Fitting a nanobody to a Mor transcription activator domain

How does one binder satisfy a surface that is both greasy and charged? The target here, a Mor transcription activator domain-containing protein from Gammaproteobacteria, offers a mostly helical site where isoleucines and leucine share space with arginine, lysine and glutamate. A partner has to cover the hydrocarbon without stranding polar groups that were content in water.

Target sequence: MVIEIIAIIGLNSTMKLIKSFGGTTFPIGKGIRFLGGPNAKRLRTILSDAEIKELSIYFAGVPLYLPRCDRVLREIRNRVFLKEYHAMRQAGASSLKCMRELPPKYGVTDRYGWDLLKKHRELVKSTGSVK

Starting nanobody: QVQLVESGGGLVQAGGSLRLSCAASGFTGDIDISAWYRQAPGKEREWVAAILSSGNTTKYADSVKGRFTISRDNAKNTVYLQMNSLKPEDTAVYYCYVFDGGDYWGQGTQVTVSA

Computed backbone of the complex, before any changes:
């Protein structure tokens, strides 16, 4: 859901939406009835008319589940952490070197970093999916 | 050093075609989201199309459905916008957008469709 919102209005506008309405389910309607209605009016405090229109076209009739802001930021951080880890590993860095450098860079504990790697490995095994 | 470089813009007659390219460099692994936006003079920037890495899922604005096709070459890290049946109202600066841990925007390429 959040990734699709980012694709439509970009990260900066998505974070405005999350900061204002995170932890809620926001109704997105369709056409002029939505755009002239009270829920679109609430969005105009933070989004442009163009951004609201594009969300209504893309998500028409599908409620936006908006996670809390801290969850969204944590998920983005974790994804960037994992990408950098795997890039360093492919470039020949040991896992110990990676885990000495990356947790401080991303503001997490060493234990959290190792747990994140463990969770990622288990997800890849169970689904055959990467990332 | 992250860079996005658009190319393929130009002047074309109505009914013609253009293919825009956006070459991405400096990104780690597969790019999460690639998209095209456009901005006509005096108007707000608007979303045109997006492609997500996770399933080769494509989405289009209603104004371009059936005429424009977004695609991606992962080996070249390049996203394309094939624009067919062009109309004068398609005239705009077209911007490549990438999300991959942050927002990244290209410099834009001018597309002009004459009547």
């Amino acid at each position: 859901m959040v990734i699709e919102i980012i694709a439509i209005i970009g990260l900066n506008s998505t974070m405005k939406l999350i900061k204002s309405f995170g932890g809620t389910t926001f109704p997105i309607g369709k056409g002029i009835r939505f755009l002239g209605g009270p829920n679109a009016k609430r969005l105009r405090t933070i989004l442009s008319d163009a951004e609201i229109k594009e969300l209504s076209i893309y998500f028409a009739g599908v409620p936006l589940y908006l996670p809390r802001c801290d969850r969204v930021l944590r998920e983005i951080r974790n994804r960037v952490f994992l990408k950098e880890y795997h890039a360093m590993r492919q470039a020949g860095a040991s896992s110990l070197k990676c885990m000495r450098e990356l947790p401080p860079k991303y503001g997490v504990t060493d234990r959290y970093g190792w747990d994140l790697l463990k969770k990622h490995r288990e997800l890849v095994k169970s689904t055959g999916s990467v990332k | 050093q992250v860079q996005l470089v658009e190319s393929g813009g130009g002047l074309v007659q109505a009914g013609g075609s253009l293919r825009l390219s956006c070459a991405a460099s400096g990104f780690t692994g597969d790019i999460d989201i690639s998209a095209w936006y456009r901005q006509a003079p005096g108007k707000e920037r608007e979303w045109v199309a997006a492609i997500l890495s996770s399933g080769n899922t494509t989405k289009y604005a209603d104004s371009v459905k059936g005429r424009f096709t977004i695609s991606r070459d992962n080996a070249k890290n390049t996203v394309y916008l094939q624009m067919n049946s062009l109309k004068p109202e398609d005239t705009a600066v077209y911007y490549c957008y990438v999300f991959d841990g942050g927002d990244y925007w290209g410099q834009g390429t001018q597309v002009t469709v004459s009547a």

All structures and binding outcomes here come from a prediction model, and none has been measured. Residues are numbered sequentially along each chain, without an antibody numbering scheme. Each trial makes substitutions in the parent, the best nanobody so far, whose three binding loops are CDR1, CDR2 and CDR3.

1. What happens with Thr28 to Tyr in CDR1, Ser53 to Glu in CDR2 and Asp100 to His in CDR3? Prediction: the variant is expected to be a stronger binder, and becomes the parent. Thr28 only grazed the target, whereas Tyr28 rests against the target's Glu84. Previously idle position 53 forms salt bridges with the target's Arg79 and Lys83, while position 100 trades its salt bridge to that lysine for packing. The new charge pairing plausibly helps, but the credit cannot be divided.

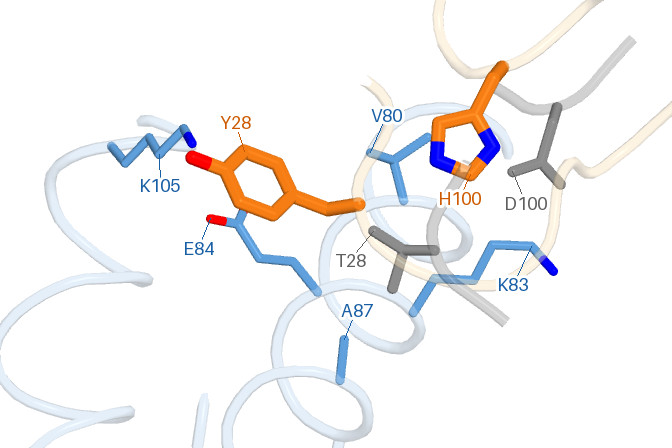
Thr28 to Tyr and Asp100 to His near the target's Val80, Lys83 and Glu84, with old side chains gray, new ones orange and target residues blue. In every panel, a dashed line is a polar contact in that particular model; the description keeps to bonds found in a majority of the models.

2. How about Ser34 to Met in CDR1 with Glu53 to Asp in CDR2? Prediction: binding improves, and both are kept. The shorter acid holds the same salt bridges to the target's Arg79 and Lys83. Position 34 has no consistent target contact either way, and the binder's Tyr97 stops packing on the target's Gly10. These contacts do not explain the gain.

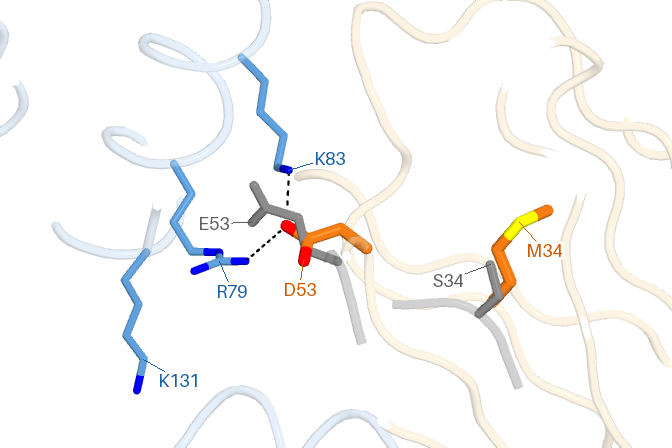
Glu53 to Asp and Ser34 to Met, with the target's Arg79, Lys83 and Lys131.

3. What comes of Asp32 to Ser and Ala35 to Thr in CDR1, plus Leu52 to Pro in CDR2? Prediction: a much weaker binder is expected, so the parent stays. The model finds no reliable placement for the variant. Ala35 and Leu52 only brushed the target, but Asp32 paired with its Arg79 and Lys83, and serine has no charge to offer them. That loss is one suspect, and proline's constraint on the backbone is another.

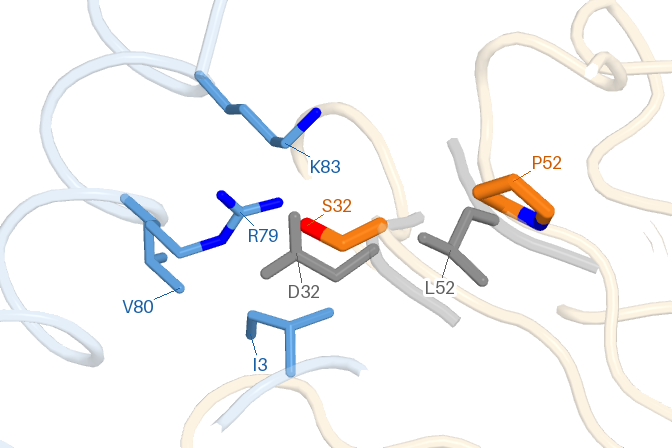
Asp32 to Ser and Leu52 to Pro, overlaid on the parent's pose, with the target's Ile3, Arg79 and Lys83.

4. What does His100 to Tyr do in CDR3? Prediction: it is predicted to impair binding severely, and is discarded. Histidine lay against the target's Val80 and Lys83, while the tyrosine variant has no convincing bound arrangement. Both side chains are aromatic, so tyrosine's larger ring and projecting hydroxyl may simply need more room than this spot provides.

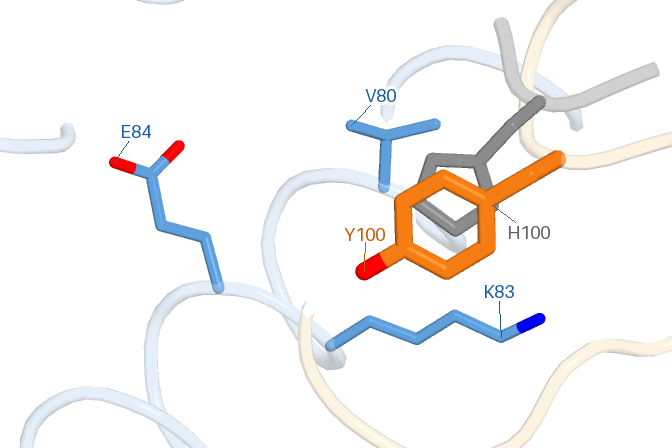
His100 to Tyr beside the target's Val80, Lys83 and Glu84.

5. And Asp103 to Glu, also in CDR3? Prediction: this is expected to give a stronger binder, and is carried forward. Asp103 packed on the target's Leu11; glutamate does so too and also hydrogen-bonds to its backbone, probably thanks to the extra methylene's reach.

The wider interface shifts as well. The binder's Trp47 and Tyr60 gain contacts with the target's Tyr58, and its Lys59 with the target's Ile8. The binder's Glu44 loses a hydrogen bond to the target's Ser48, but its Glu46 escapes the like charge of the target's Glu54.

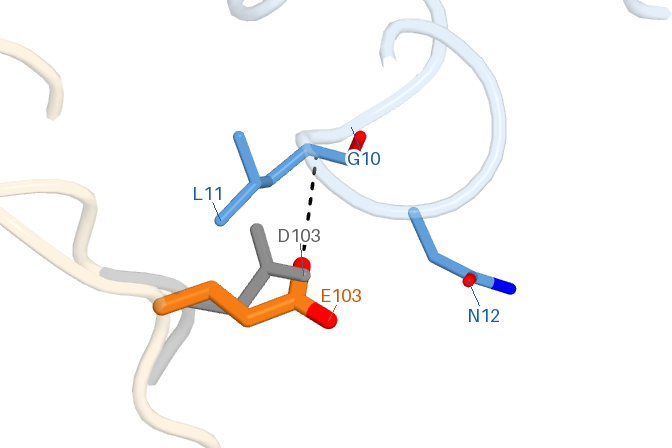
Asp103 to Glu beside the target's Gly10, Leu11 and Asn12.

6. What follows from Tyr28 to Gln in CDR1 with Glu103 to Tyr in CDR3? Prediction: the pair greatly impairs binding, and neither is kept. Tyr28 touched the target's Glu84, and Glu103 both packed on and hydrogen-bonded to the target's Leu11. The variant cannot be placed with confidence. A rigid ring may be unable to mimic the flexible glutamate, though either substitution could be responsible.

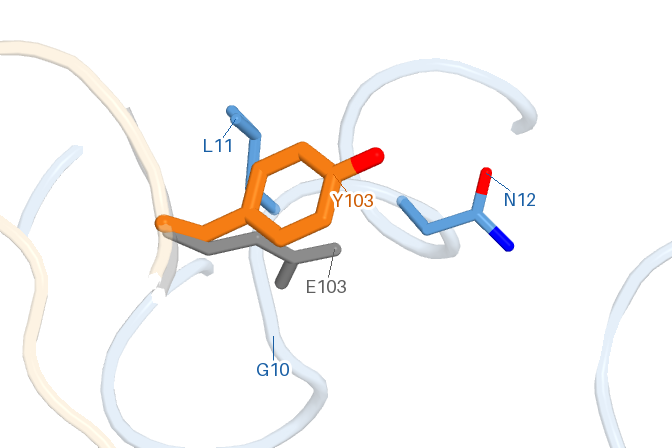
Glu103 to Tyr, overlaid on the parent's pose, near the target's Gly10, Leu11 and Asn12.

7. How do Gly29 to Ser and Ile33 to Pro in CDR1 fare alongside Gly102 to Thr in CDR3? Prediction: the result is expected to be a far weaker binder, and is dropped. No dependable complex emerges. The glycines made only glancing contacts, but Ile33 covered the target's hydrophobic Ile3, Ile6 and Ala7. Proline could spoil that fit, and replacing glycines could also restrict the shapes the loops can take.

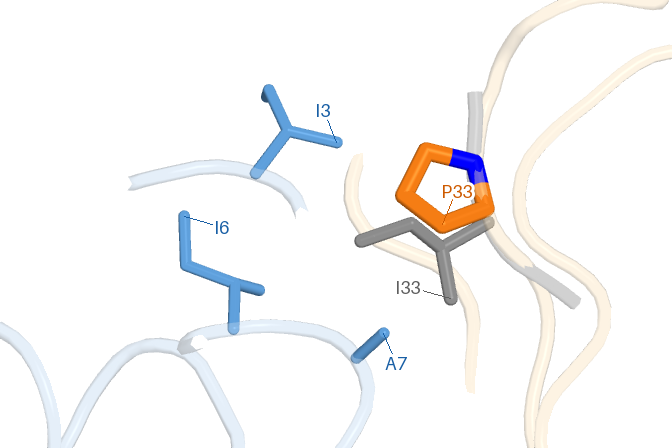
Ile33 to Pro, overlaid on the parent's pose, with the target's Ile3, Ile6 and Ala7.

8. What about the CDR1 neighbors, Asp32 to Val and Ile33 to Gly? Prediction: binding is heavily impaired, leaving the parent in place. The binder's position on the target becomes uncertain. Valine cannot pair with the target's Arg79 and Lys83, and glycine has no side chain to cover the target's Ile3, Ile6 and Ala7. Charge pairing and hydrophobic packing go together, so their separate costs are unknown.

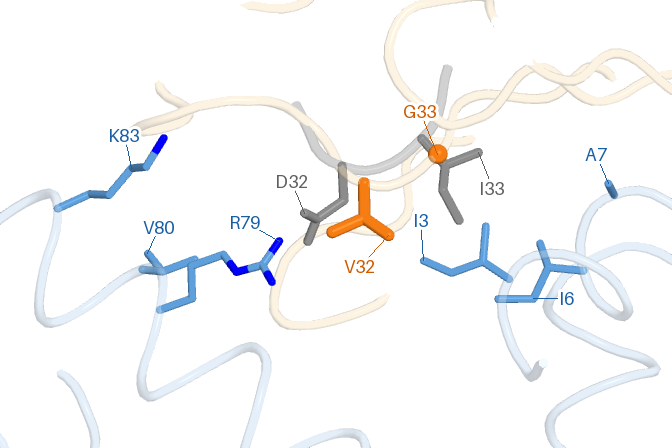
Asp32 to Val and Ile33 to Gly, with the target's Ile3, Ile6, Ala7, Arg79 and Lys83.

9. What is the effect of Tyr97 to Phe in CDR3? Prediction: it is expected to make a much weaker binder, and is rejected. In this parent, Tyr97 hydrogen-bonds to the backbone of the target's Leu11. Phenylalanine merely skims the target's Ile6 and Gly10, and the binder's Trp47 and Tyr60 lose their contacts with the target's Tyr58. Since only a hydroxyl is removed, that group seems to help seat the wider interface.

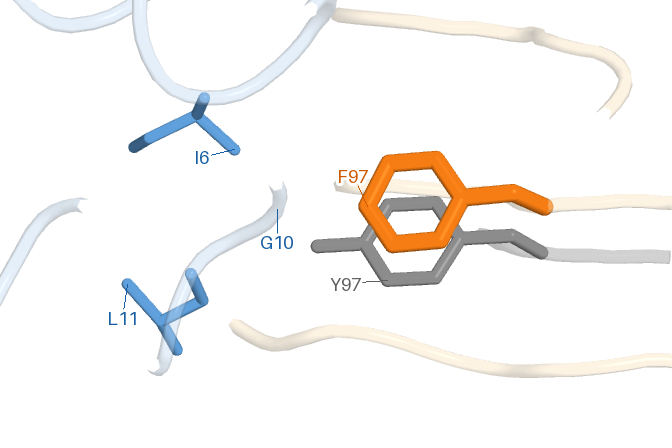
Tyr97 to Phe near the target's Ile6, Gly10 and Leu11.

10. Where does Tyr28 to Ser in CDR1 lead? Prediction: it is predicted to improve binding, giving a new parent. Serine sits against the target's Glu84 just as tyrosine did, so the contacts offer no clear reason. The ring appears dispensable, which suggests that the gain in trial 1 owed little to its bulk.

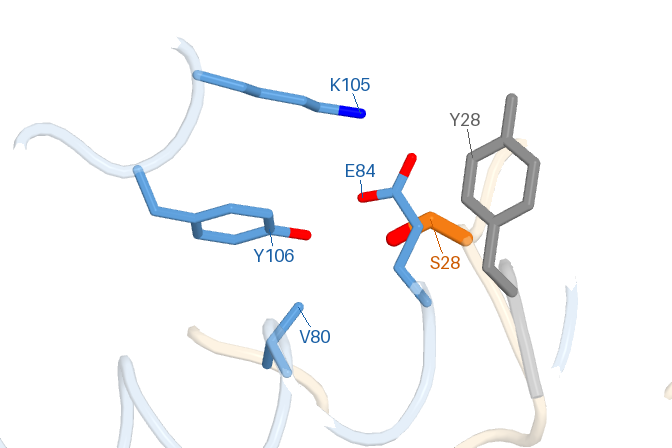
Tyr28 to Ser with the target's Val80, Glu84, Lys105 and Tyr106.

11. What if Ala35 to Leu in CDR1 joins Tyr97 to Met and Glu103 to Pro in CDR3? Prediction: a far weaker binder is expected, and the set is abandoned. The model settles on no trustworthy pose. Ala35 had no regular target contact, but Tyr97 and Glu103 both hydrogen-bonded to the backbone of the target's Leu11. Their replacements are poorly equipped for that job, a likely contributor to the drop.

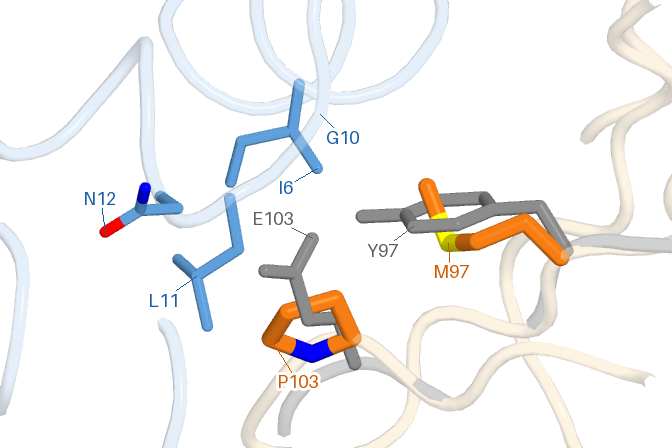
Glu103 to Pro and Tyr97 to Met, overlaid on the parent's pose, near the target's Gly10, Leu11 and Asn12.

12. How does Tyr97 to Arg in CDR3 compare? Prediction: binding is impaired, so tyrosine stays. Arginine hydrogen-bonds to the backbone of the target's Ile6 and Ala7 instead of Leu11, and the binder's framework Tyr37 loses its bond to the backbone of the target's Gly10. The setback is milder than with phenylalanine, suggesting that other hydrogen bonds compensate in part, but that their location matters.

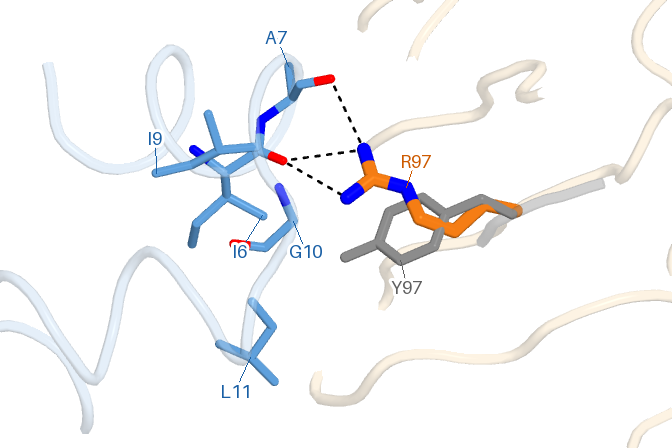
Tyr97 to Arg with the target's Ile6, Ala7, Gly10 and Leu11.

13. What do Tyr97 to His and Phe99 to Leu do together in CDR3? Prediction: they are predicted to impair binding sharply, and are set aside. The variant lacks a credible docking position. Histidine can hydrogen-bond but may be too short to reach the backbone of the target's Leu11. Phe99 packed against the target's Ile6, Leu11 and Ile76, a patch that the smaller leucine may cover less fully.

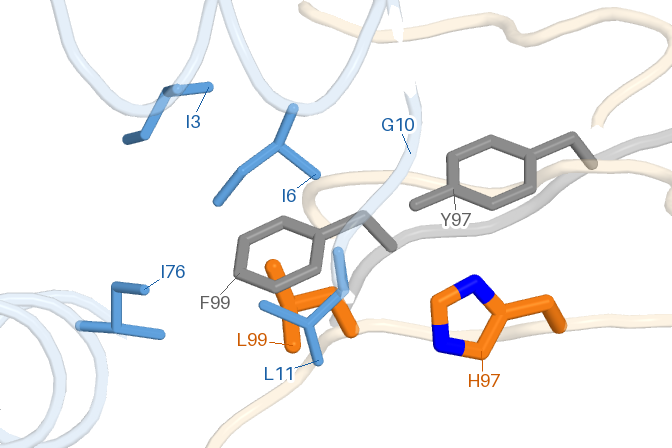
Phe99 to Leu and Tyr97 to His, with the target's Ile6, Leu11 and Ile76.

14. What happens with His100 to Gln in CDR3? Prediction: the variant is expected to be a weaker binder, so histidine remains. Glutamine still packs on the target's Lys83 but gives up Val80. Taken with the tyrosine result, this suggests that a compact, flat ring fits best, meeting both residues without crowding them.

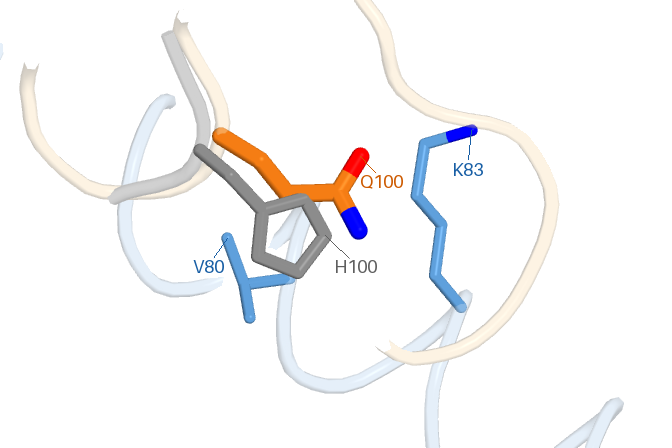
His100 to Gln beside the target's Val80 and Lys83.

15. And Asp32 to Phe in CDR1? Prediction: binding is greatly impaired, and the parent is unchanged. Asp32 formed a salt bridge with the target's Arg79 and packed on its Lys83; with phenylalanine, no bound pose is reliable. This lone substitution shows that the position matters in the model, although lost charge and added bulk could both contribute.

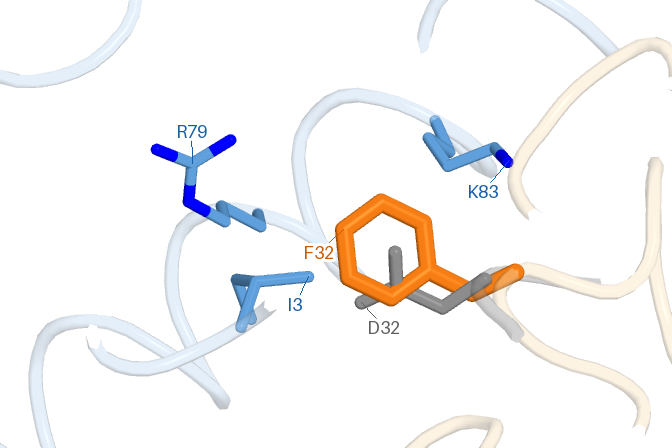
Asp32 to Phe with the target's Ile3, Arg79 and Lys83.

16. How does Tyr97 to Phe behave with Phe99 to Leu in CDR3? Prediction: this is expected to be a much weaker binder, and is not retained. The complex is too uncertain to read new contacts. The pair removes the hydroxyl that bonded to the target's Leu11 and the ring that covered its Ile6, Leu11 and Ile76. Tyr97 to Phe was already very costly alone, so leucine's own effect remains unresolved.

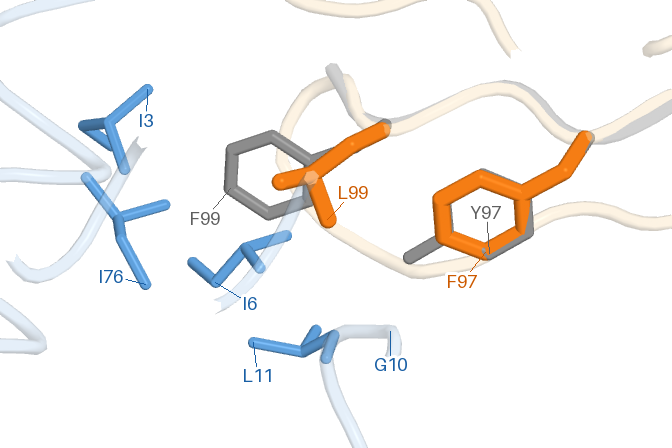
Phe99 to Leu and Tyr97 to Phe, overlaid on the parent's pose, with the target's Ile6, Leu11 and Ile76.

17. What comes of Asp30 to Asn in CDR1 with Asn56 to Gly in CDR2? Prediction: the pair is predicted to improve binding, and both are adopted. Asp30 scarcely met the target's Lys83, whereas Asn30 makes a backbone hydrogen bond to it. Position 56 has no lasting target contact before or after. A subtle repositioning of CDR1 may help, but neither substitution is tested alone.

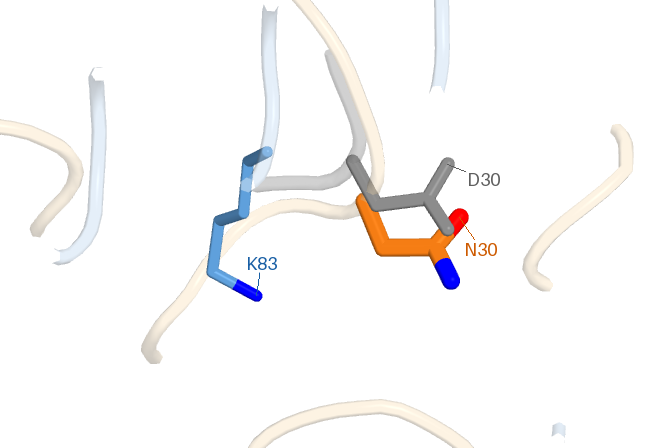
Asp30 to Asn beside the target's Lys83.

The design from trial 17 is the best overall. It is expected to be a far stronger binder than the starting nanobody, and its interface is modelled with confidence. It carries Ser28, Asn30, Met34, Asp53, Gly56, His100 and Glu103.

Final nanobody: QVQLVESGGGLVQAGGSLRLSCAASGFSGNIDIMAWYRQAPGKEREWVAAILDSGGTTKYADSVKGRFTISRDNAKNTVYLQMNSLKPEDTAVYYCYVFHGGEYWGQGTQVTVSA

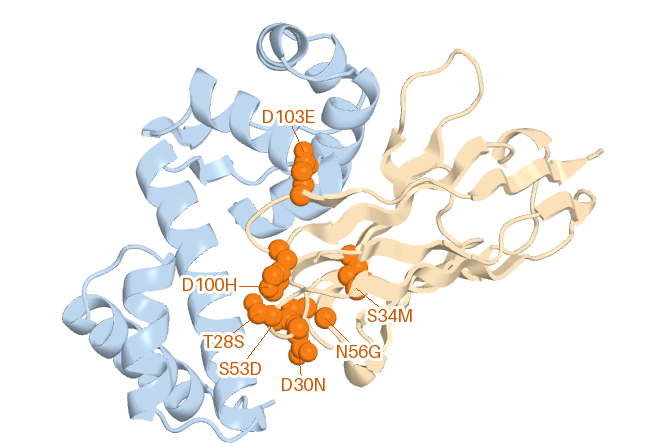
The whole final complex, with the target pale blue, the binder pale orange and side chains that differ from the start as orange spheres.

So what does this target want? At its Leu11 backbone, the predictions favor precisely placed hydrogen bonds from the binder's Tyr97 and Glu103. Around its Arg79 and Lys83, they favor the binder's acidic Asp32 and Asp53, with compact His100 lying against the target's Val80 and Lys83. A small serine suffices at binder position 28.

The favored designs also keep hydrophobic cover, with the binder's Ile33 on the target's Ile3, Ile6 and Ala7, and its Phe99 on the target's Ile6, Leu11 and Ile76, though neither is varied alone. The binder's Tyr37, Trp47, Lys59, Tyr60 and Asp62 extend the modelled interface, but are never substituted.

The predictions argue against removing the binder's Tyr97 hydroxyl or putting arginine there, against an uncharged residue at position 32, and against tyrosine or glutamine at position 100. Prolines in the binding loops also warrant caution, although they appear only alongside other substitutions.